Editing a nanobody against a lettuce protein

The starting design was a 120-residue nanobody directed at a Lactuca protein, the bifunctional inhibitor/plant lipid transfer protein/seed storage helical domain-containing protein. All structures and effects described here are computed predictions, untested by experiment.

Target sequence: MNVPYVYGIAMILFGTLLLVKTQGGITSLYCDIEKLIPCLQYGDPAVRPPSRDSECCINIREQEPCLCMFWRDPEFQEEFDTPGALRVARFCRITLPNAAICG

Starting nanobody: QVQLQESGGGLVQAGGSLRLSCAASGSVFRLNKRGWYRQAPGKQRELLASIGFQGKAKYADSVKDRFTISRDNAKNTVYLQINSLKPEDTAVYYCNSRPIFIRPGAEEYWGQGTQVTVSS

The two are predicted to dock like this:
């Protein structure tokens, strides 16, 4: 969250076009909810936690700026709001979306 | 690009069972929610069951004791087991596929429907 805003602000020298696009357009070009599929296995407590270099952790770190956009879809919460989400957040070192963060 | 094809309908006596299948061609719907609907003549289409990508099923109260939805993600296919059929279950049964996240280019798709006719 903080890094995208700081980077977007730093890019604004000519940059009303870029500032407007950083909220919607650039996030849309990066955002691919299917990148999160490798993380779904961790809903099973018998599965070992993800390693930091796993496909799950690599992908969810890449998608972290998009998580609030995904979170706003009620269907996302049904599929991804599992006990495993806390394990993914802990082991991959990401912040999970919630109402306080995403509004 | 995505086509849904229902099969398994037909004529069955009251008390009988059918297993409906809905195969999707195309690979664009990895994260999708699948549903089964029916429409009897002169009635509105009604949702019977839905199933999320990870297999969480939901049912209409009218059928939850008799119908079972399941899915096979590797085959891109959803099934509806319909048991203890009654004449009022006579309808065209439709499947659909809906993206779990709404985005540009993500669309809801419908099958052509399969007729289920239950004789008394």
């Amino acid at each position: 969250m903080n890094v995208p805003y700081v980077y977007g602000i730093a890019m604004i020298l000519f940059g009303t076009l870029l500032l407007v696009k950083t909220q919607g357009g650039i996030t849309s070009l990066y955002c691919d909810i299917e990148k999160l599929i490798p993380c779904l296995q961790y809903g099973d407590p018998a599965v070992r936690p993800p390693s930091r270099d796993s496909e799950c952790c690599i992908n969810i770190r890449e998608q972290e700026p998009c998580l609030c956009m995904f979170w706003r879809d009620p269907e996302f919460q049904e599929e991804f709001d599992t006990p495993g989400a806390l394990r993914v957040a802990r082991f991959c070192r990401i912040t999970l979306p919630n109402a306080a963060i995403c509004g | 690009q995505v086509q849904l094809q229902e099969s398994g309908g037909g004529l069955v006596q009251a008390g009988g069972s059918l297993r409906l299948s809905c195969a999707a061609s195309g690979s664009v719907f990895r994260l999708n929610k699948r549903g089964w609907y029916r429409q009897a003549p002169g009635k509105q289409r009604e949702l019977l069951a839905s199933i999320g990508f990870q297999g969480k099923a939901k049912y209409a109260d009218s059928v939850k004791d008799r119908f079972t939805i399941s899915r096979d993600n590797a085959k891109n296919t959803v099934y509806l087991q319909i048991n203890s059929l009654k004449p009022e279950d006579t309808a065209v049964y439709y499947c659909n596929s809906r993206p779990i996240f709404i985005r540009p280019g993500a669309e809801e798709y419908w099958g052509q429907g399969t007729q289920v006719t239950v004789s008394s």

Residues are numbered sequentially along each chain, without an antibody numbering scheme. All three binding loops (CDRs) met the target. Binder Leu31 in CDR1, Phe53 and Gln54 in CDR2, and Phe101 in CDR3 covered a hydrophobic surface that included target Ile33, Ile37, Leu40 and Phe70. Binder Lys33, Lys58 and Arg98 formed salt bridges to an acidic patch made by target Glu75 and Glu78, while the CDR2 backbone hydrogen-bonded to target Glu79. Each variant was made from, and compared with, the best design so far, called the incumbent.

The first edit, Gly52Ser in CDR2, was predicted to be strongly deleterious. Glycine had only grazed target Glu79, yet with serine the nanobody could not be placed reliably. Glycine takes little room and allows unusual backbone angles, and either property may have mattered here.

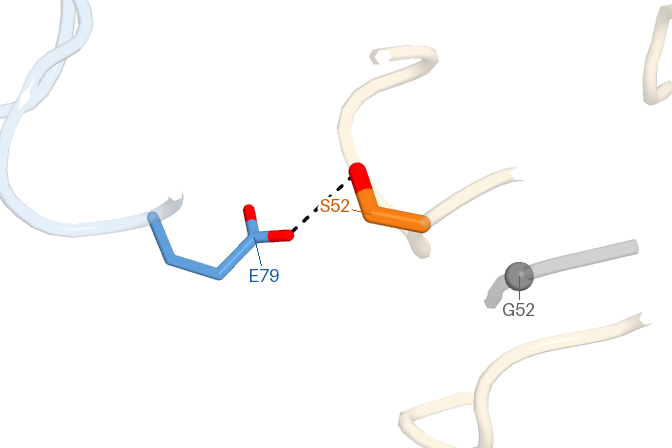
Gly52Ser beside target Glu79, with the old side chain in gray, the new one in orange and the target in blue. Throughout, dashed lines are the polar contacts of just the one model drawn; a bond that most other predictions lack is treated as absent in the text.

Arg98His in CDR3 was also predicted to be highly deleterious. Arginine had formed a salt bridge with target Glu75, and the variant gave no dependable complex. Histidine, shorter and mostly uncharged at neutral pH, probably could not sustain that pairing.

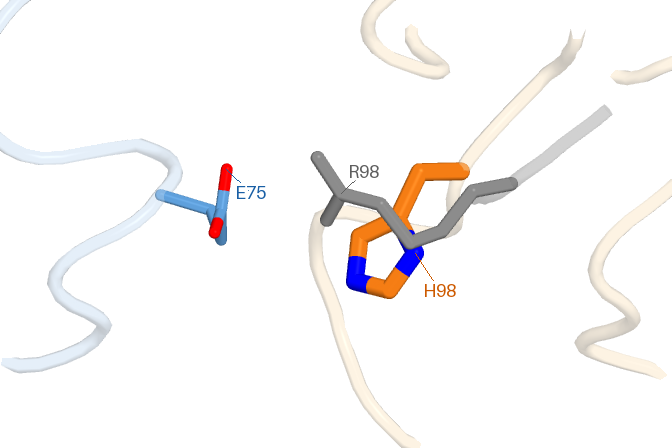
Arg98His with target Glu75.

For Phe101Trp in CDR3, the predicted effect was severely deleterious. Phenylalanine had rested against target Ile33, Met69, Phe70 and Asp73. The variant's placement was uncertain, but the larger indole ring may have been too bulky for this site.

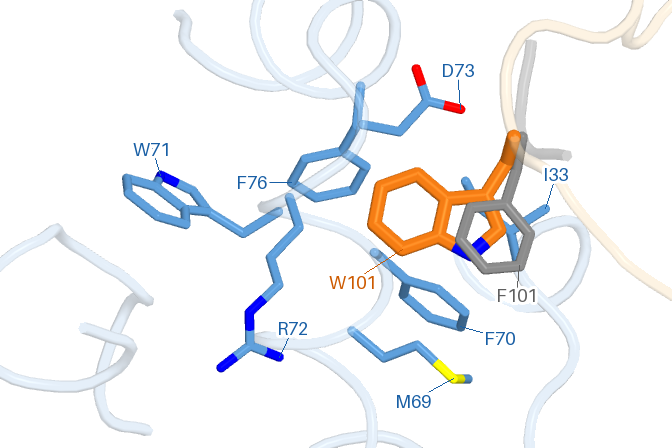
Phe101Trp laid onto the earlier design's pose, near target Ile33, Met69, Phe70 and Asp73.

Phe101Pro was predicted to be neutral, leaving the starting design as the incumbent. Proline kept contact with target Ile33, Phe70 and Asp73 and exchanged Met69 for Phe76. Elsewhere, binder Phe53 settled against target Glu79, and binder Arg103 against target Ile33. An aromatic ring thus appeared dispensable at position 101.

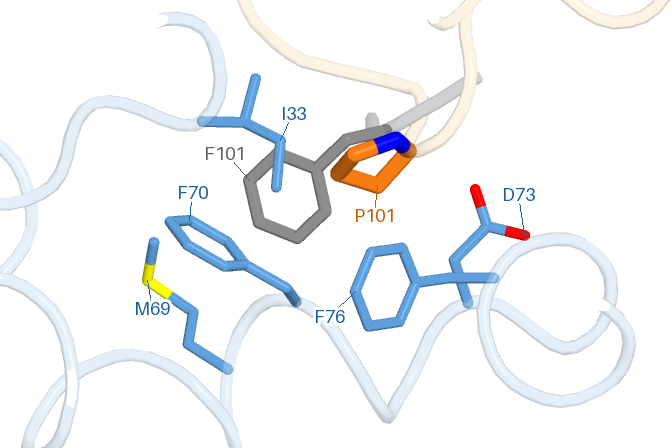
Phe101Pro among target Ile33, Met69, Phe70, Asp73 and Phe76.

Leu31Val, Gln54Arg and Ile100Phe, one edit in each CDR, were together predicted to be deleterious. Leucine had touched target Ile33, Glu34, Ile37 and Phe80, glutamine had engaged Leu40 and Glu79, and isoleucine had lain against Glu75 and Glu79. With simultaneous edits and no trustworthy structure, the loss could not be assigned to any one of them.

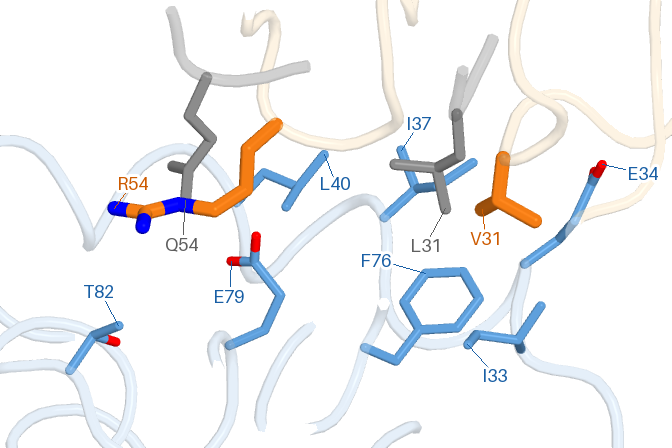
Leu31Val and Gln54Arg near target Ile33, Ile37, Leu40 and Glu79.

Arg98Tyr was predicted to be strongly deleterious. No convincing binding geometry emerged, and tyrosine had no positive charge to offer target Glu75. Taken with the histidine result, this suggested that the starting design depended on arginine's charge or reach.

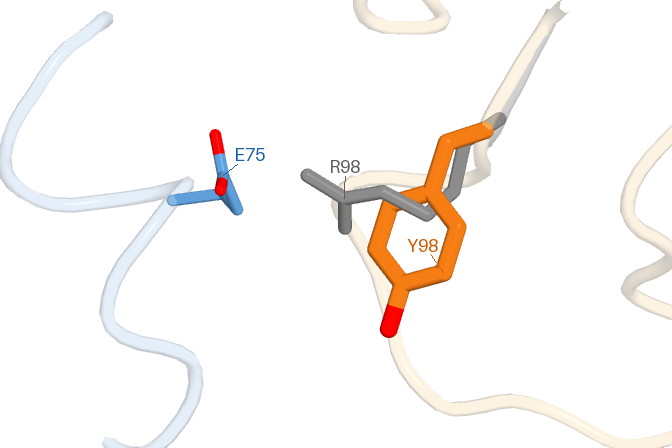
Arg98Tyr laid onto the earlier design's pose, beside target Glu75.

In CDR2, Phe53Thr had a deleterious predicted effect. The phenyl ring had leaned on target Leu40 while the backbone bonded to Glu79. The new contacts could not be established, but small, polar threonine would plausibly cover that leucine less well.

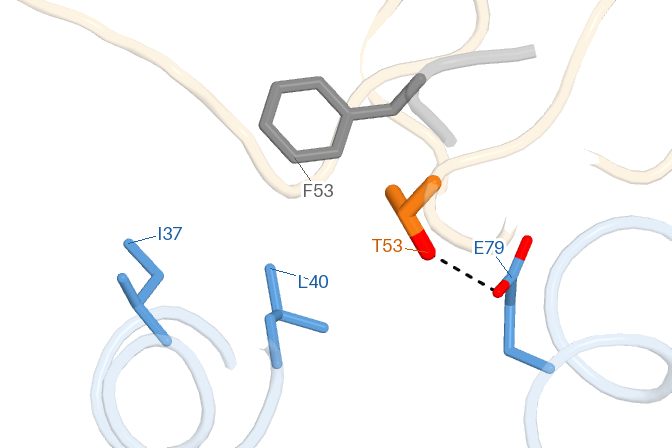
Phe53Thr with target Ile37, Leu40 and Glu79.

Combining Phe29Tyr and Lys33Asn in CDR1 with Phe101Tyr was predicted to be highly deleterious, and the variant found no well-defined position on the target. Binder Phe29 had only brushed target Glu34, whereas binder Lys33 had paired with target Glu75 and Glu78. Losing that charge, or bringing a hydroxyl into the largely nonpolar site around position 101, could have been responsible.

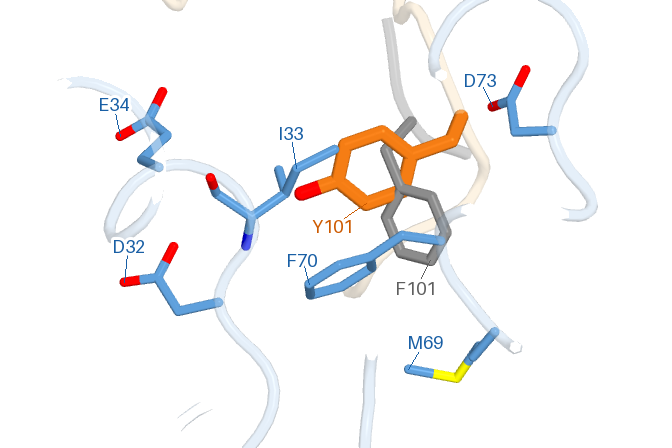
Phe101Tyr laid onto the earlier design's pose, near target Ile33, Met69, Phe70 and Asp73.

Gln54Trp in CDR2 was predicted to be strongly beneficial, and this variant became the incumbent. Glutamine had touched target Leu40 and hydrogen-bonded to the backbone of Glu79. Tryptophan gave up that bond, kept the one from its own backbone to Glu79, and added one to the backbone of target Cys39. It also spread across target Cys39, Leu40, Glu79, Phe80, Gly84, Ala85 and Val88. The indole apparently filled a largely hydrophobic recess between helices while still offering a hydrogen-bond donor. Next door, binder Phe53 gained packing against target Phe76 and Glu79, although binder Phe101 lost touch with target Asp73.

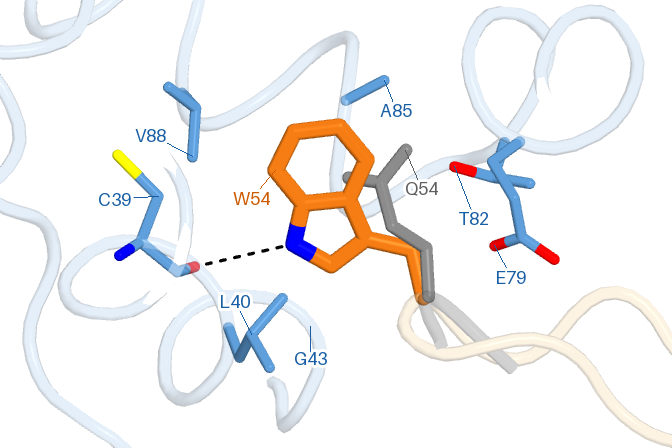
Gln54Trp, with the old binder laid onto the new pose, among target Cys39, Leu40, Glu79, Ala85 and Val88.

A variant carrying Phe29Leu, Gly52Leu and Lys56Tyr was predicted to be deleterious. Binder Leu29 did not maintain the phenylalanine's contact with target Glu34. Binder Leu52 pressed against target Glu78 and Glu79 but lacked the backbone hydrogen bond to Glu79 that glycine made in the incumbent. Tyrosine, replacing a loosely engaged CDR2 lysine, lay on target Thr82 and Pro83. The added packing seemingly did not repay the losses, though no edit was isolated.

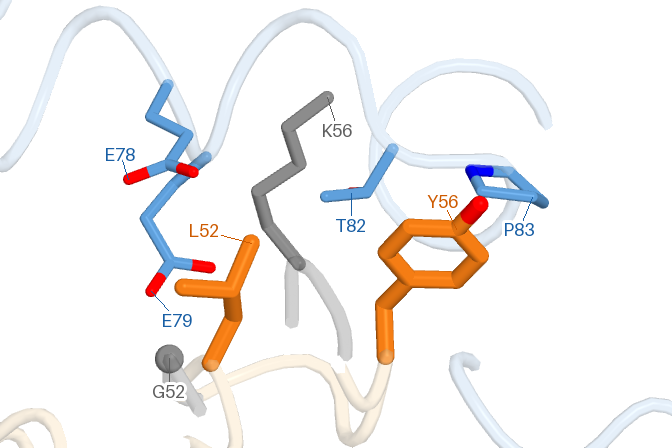
Lys56Tyr and Gly52Leu with target Glu78, Glu79, Thr82 and Pro83.

The prediction for Leu31Arg, Gly52Ala and Ile100Trp together was severely deleterious. In the incumbent, leucine had covered target Ile33, Ile37 and Leu40, glycine had bonded to Glu79, and isoleucine had met Glu75 and Phe76. The new complex was too uncertain to interpret. A charge on the hydrophobic patch, a side chain at position 52 and extra bulk at position 100 were all possible causes.

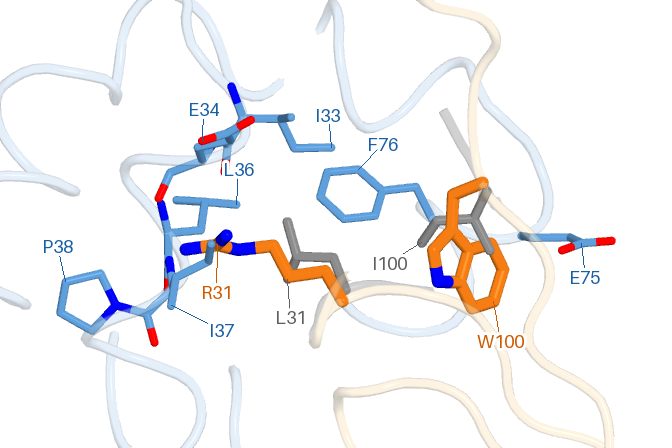
Leu31Arg and Ile100Trp laid onto the earlier design's pose, near target Ile33, Ile37, Glu75 and Phe76.

Phe101Ile was predicted to be beneficial and was carried forward with Gln54Trp. The ring had contacted target Ile33 and Phe70, whereas isoleucine contacted Ile33, Glu34 and Phe76. Other loops adjusted too: binder Arg30, Gly55 and Lys56 gained contacts with target Ile37, Glu79 and Glu78, respectively, while binder Leu31 drew away from target Leu40. A compact nonpolar residue may have let the nanobody seat better, consistent with the earlier tolerance of proline and the penalty for tryptophan.

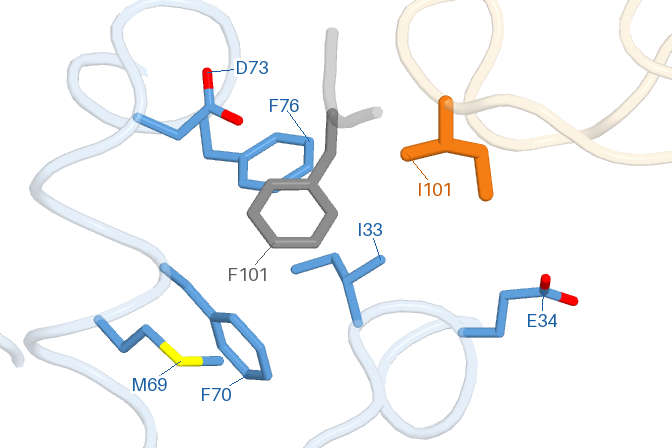
Phe101Ile among target Ile33, Glu34, Phe70 and Phe76.

Made together, Phe29Ser, Leu31Val and Gly55Asn were predicted to be beneficial, and all three entered the incumbent. Serine replaced the ring's packing against target Glu34 and Ile37 with a hydrogen bond to Glu34, a natural partner for a hydroxyl. Valine preserved leucine's contacts with target Ile33, Glu34 and Ile37. In CDR2, asparagine bonded to the backbone of target Gly43, where glycine had bonded to Glu79. Binder Phe53 also reached target Leu36 and Ile37, although binder Ile101 lost target Glu34 and Phe76. The credit belonged to the set, particularly as Leu31Val had also appeared in a deleterious combination.

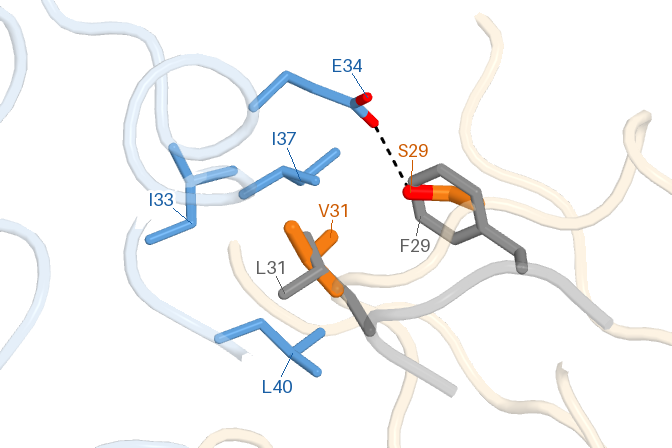
Leu31Val and Phe29Ser with target Ile33, Glu34, Ile37 and Leu40.

Val31Ile in CDR1 was predicted to be strongly deleterious. Isoleucine kept target Ile33 and Ile37 but traded Glu34 for Leu40, and binder Phe53 lost its hold on target Leu36 and Ile37. Binder Lys33 gained a salt bridge to target Glu78 while losing packing against Glu75. The one extra carbon may have crowded Phe53 off part of the helix that both residues shared in this incumbent.

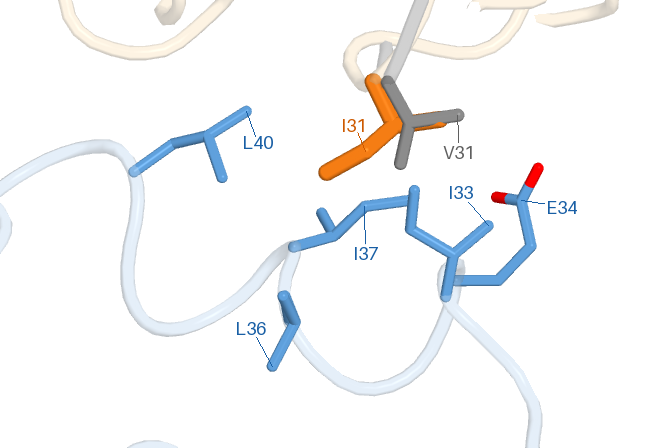
Val31Ile beside target Ile33, Glu34, Leu36, Ile37 and Leu40.

Gly52Arg had a highly deleterious predicted effect. Arginine made salt bridges to target Glu75 and Glu78, but glycine's backbone bond to Glu79 disappeared. So did the hydrogen bonds from binder Asn55 to target Gly43 and from binder Lys56 to target Glu79. Complementary charge apparently could not compensate for disturbing the close fit of CDR2.

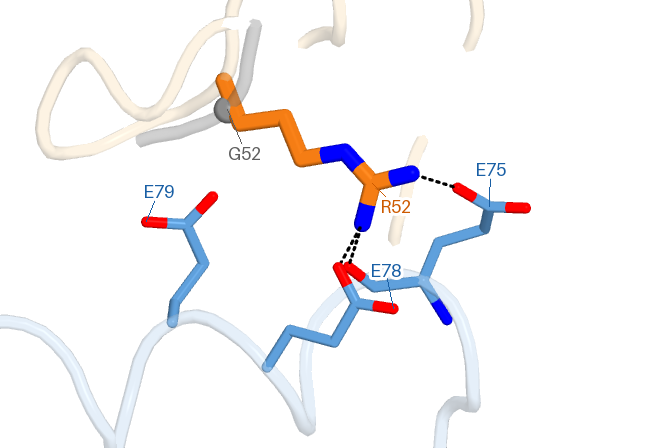
Gly52Arg with target Glu75, Glu78 and Glu79.

Lys56Thr in CDR2 was predicted to be neutral and was not retained. Lysine had touched target Glu78 and Thr82 and bonded through its backbone to Glu79. Threonine still touched Glu78 and hydrogen-bonded to Glu79, while binder Trp54 exchanged target Val88 for Thr82. A positive charge seemed unnecessary at position 56.

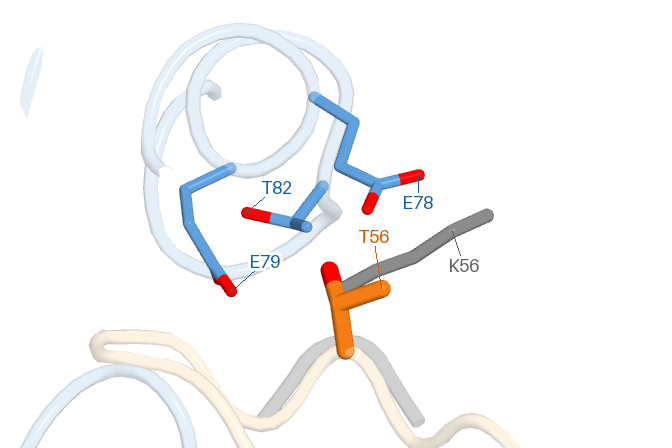
Lys56Thr with target Glu78, Glu79 and Thr82.

The best design overall carried Phe29Ser, Leu31Val, Gln54Trp, Gly55Asn and Phe101Ile. It was predicted to be far better than the start, and its interface was modelled with confidence.

Final nanobody: QVQLQESGGGLVQAGGSLRLSCAASGSVSRVNKRGWYRQAPGKQRELLASIGFWNKAKYADSVKDRFTISRDNAKNTVYLQINSLKPEDTAVYYCNSRPIIIRPGAEEYWGQGTQVTVSS

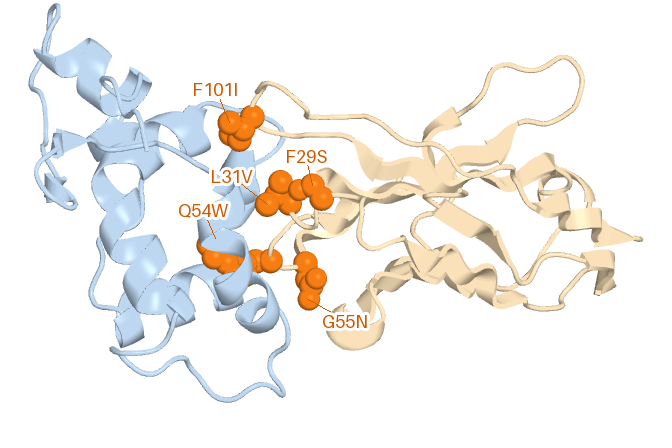
The whole final complex, with the target in pale blue, the binder in pale orange and side chains that differ from the start as orange spheres.

Against this target, the predictions favored a binder anchored through CDR2, with tryptophan at position 54 among target Leu40, Phe80, Ala85 and Val88, phenylalanine at 53 over Leu36, Ile37 and Leu40, and glycine at 52 beside Glu79. They favored compact nonpolar residues around target Ile33, namely binder Val31 and Ile101. Small polar residues at binder positions 29 and 55 were supported only as part of a combination. Basic residues suited the acidic patch: binder Lys33 and Lys58 paired with target Glu75 and Glu78, and binder Arg98 mattered in the starting design, although it was not among the final contacts. The changes to avoid, on these predictions, were adding a side chain at 52, putting a small polar residue at 53, enlarging Val31 to isoleucine, removing the charge at 98, and placing a ring larger than phenylalanine's at 101.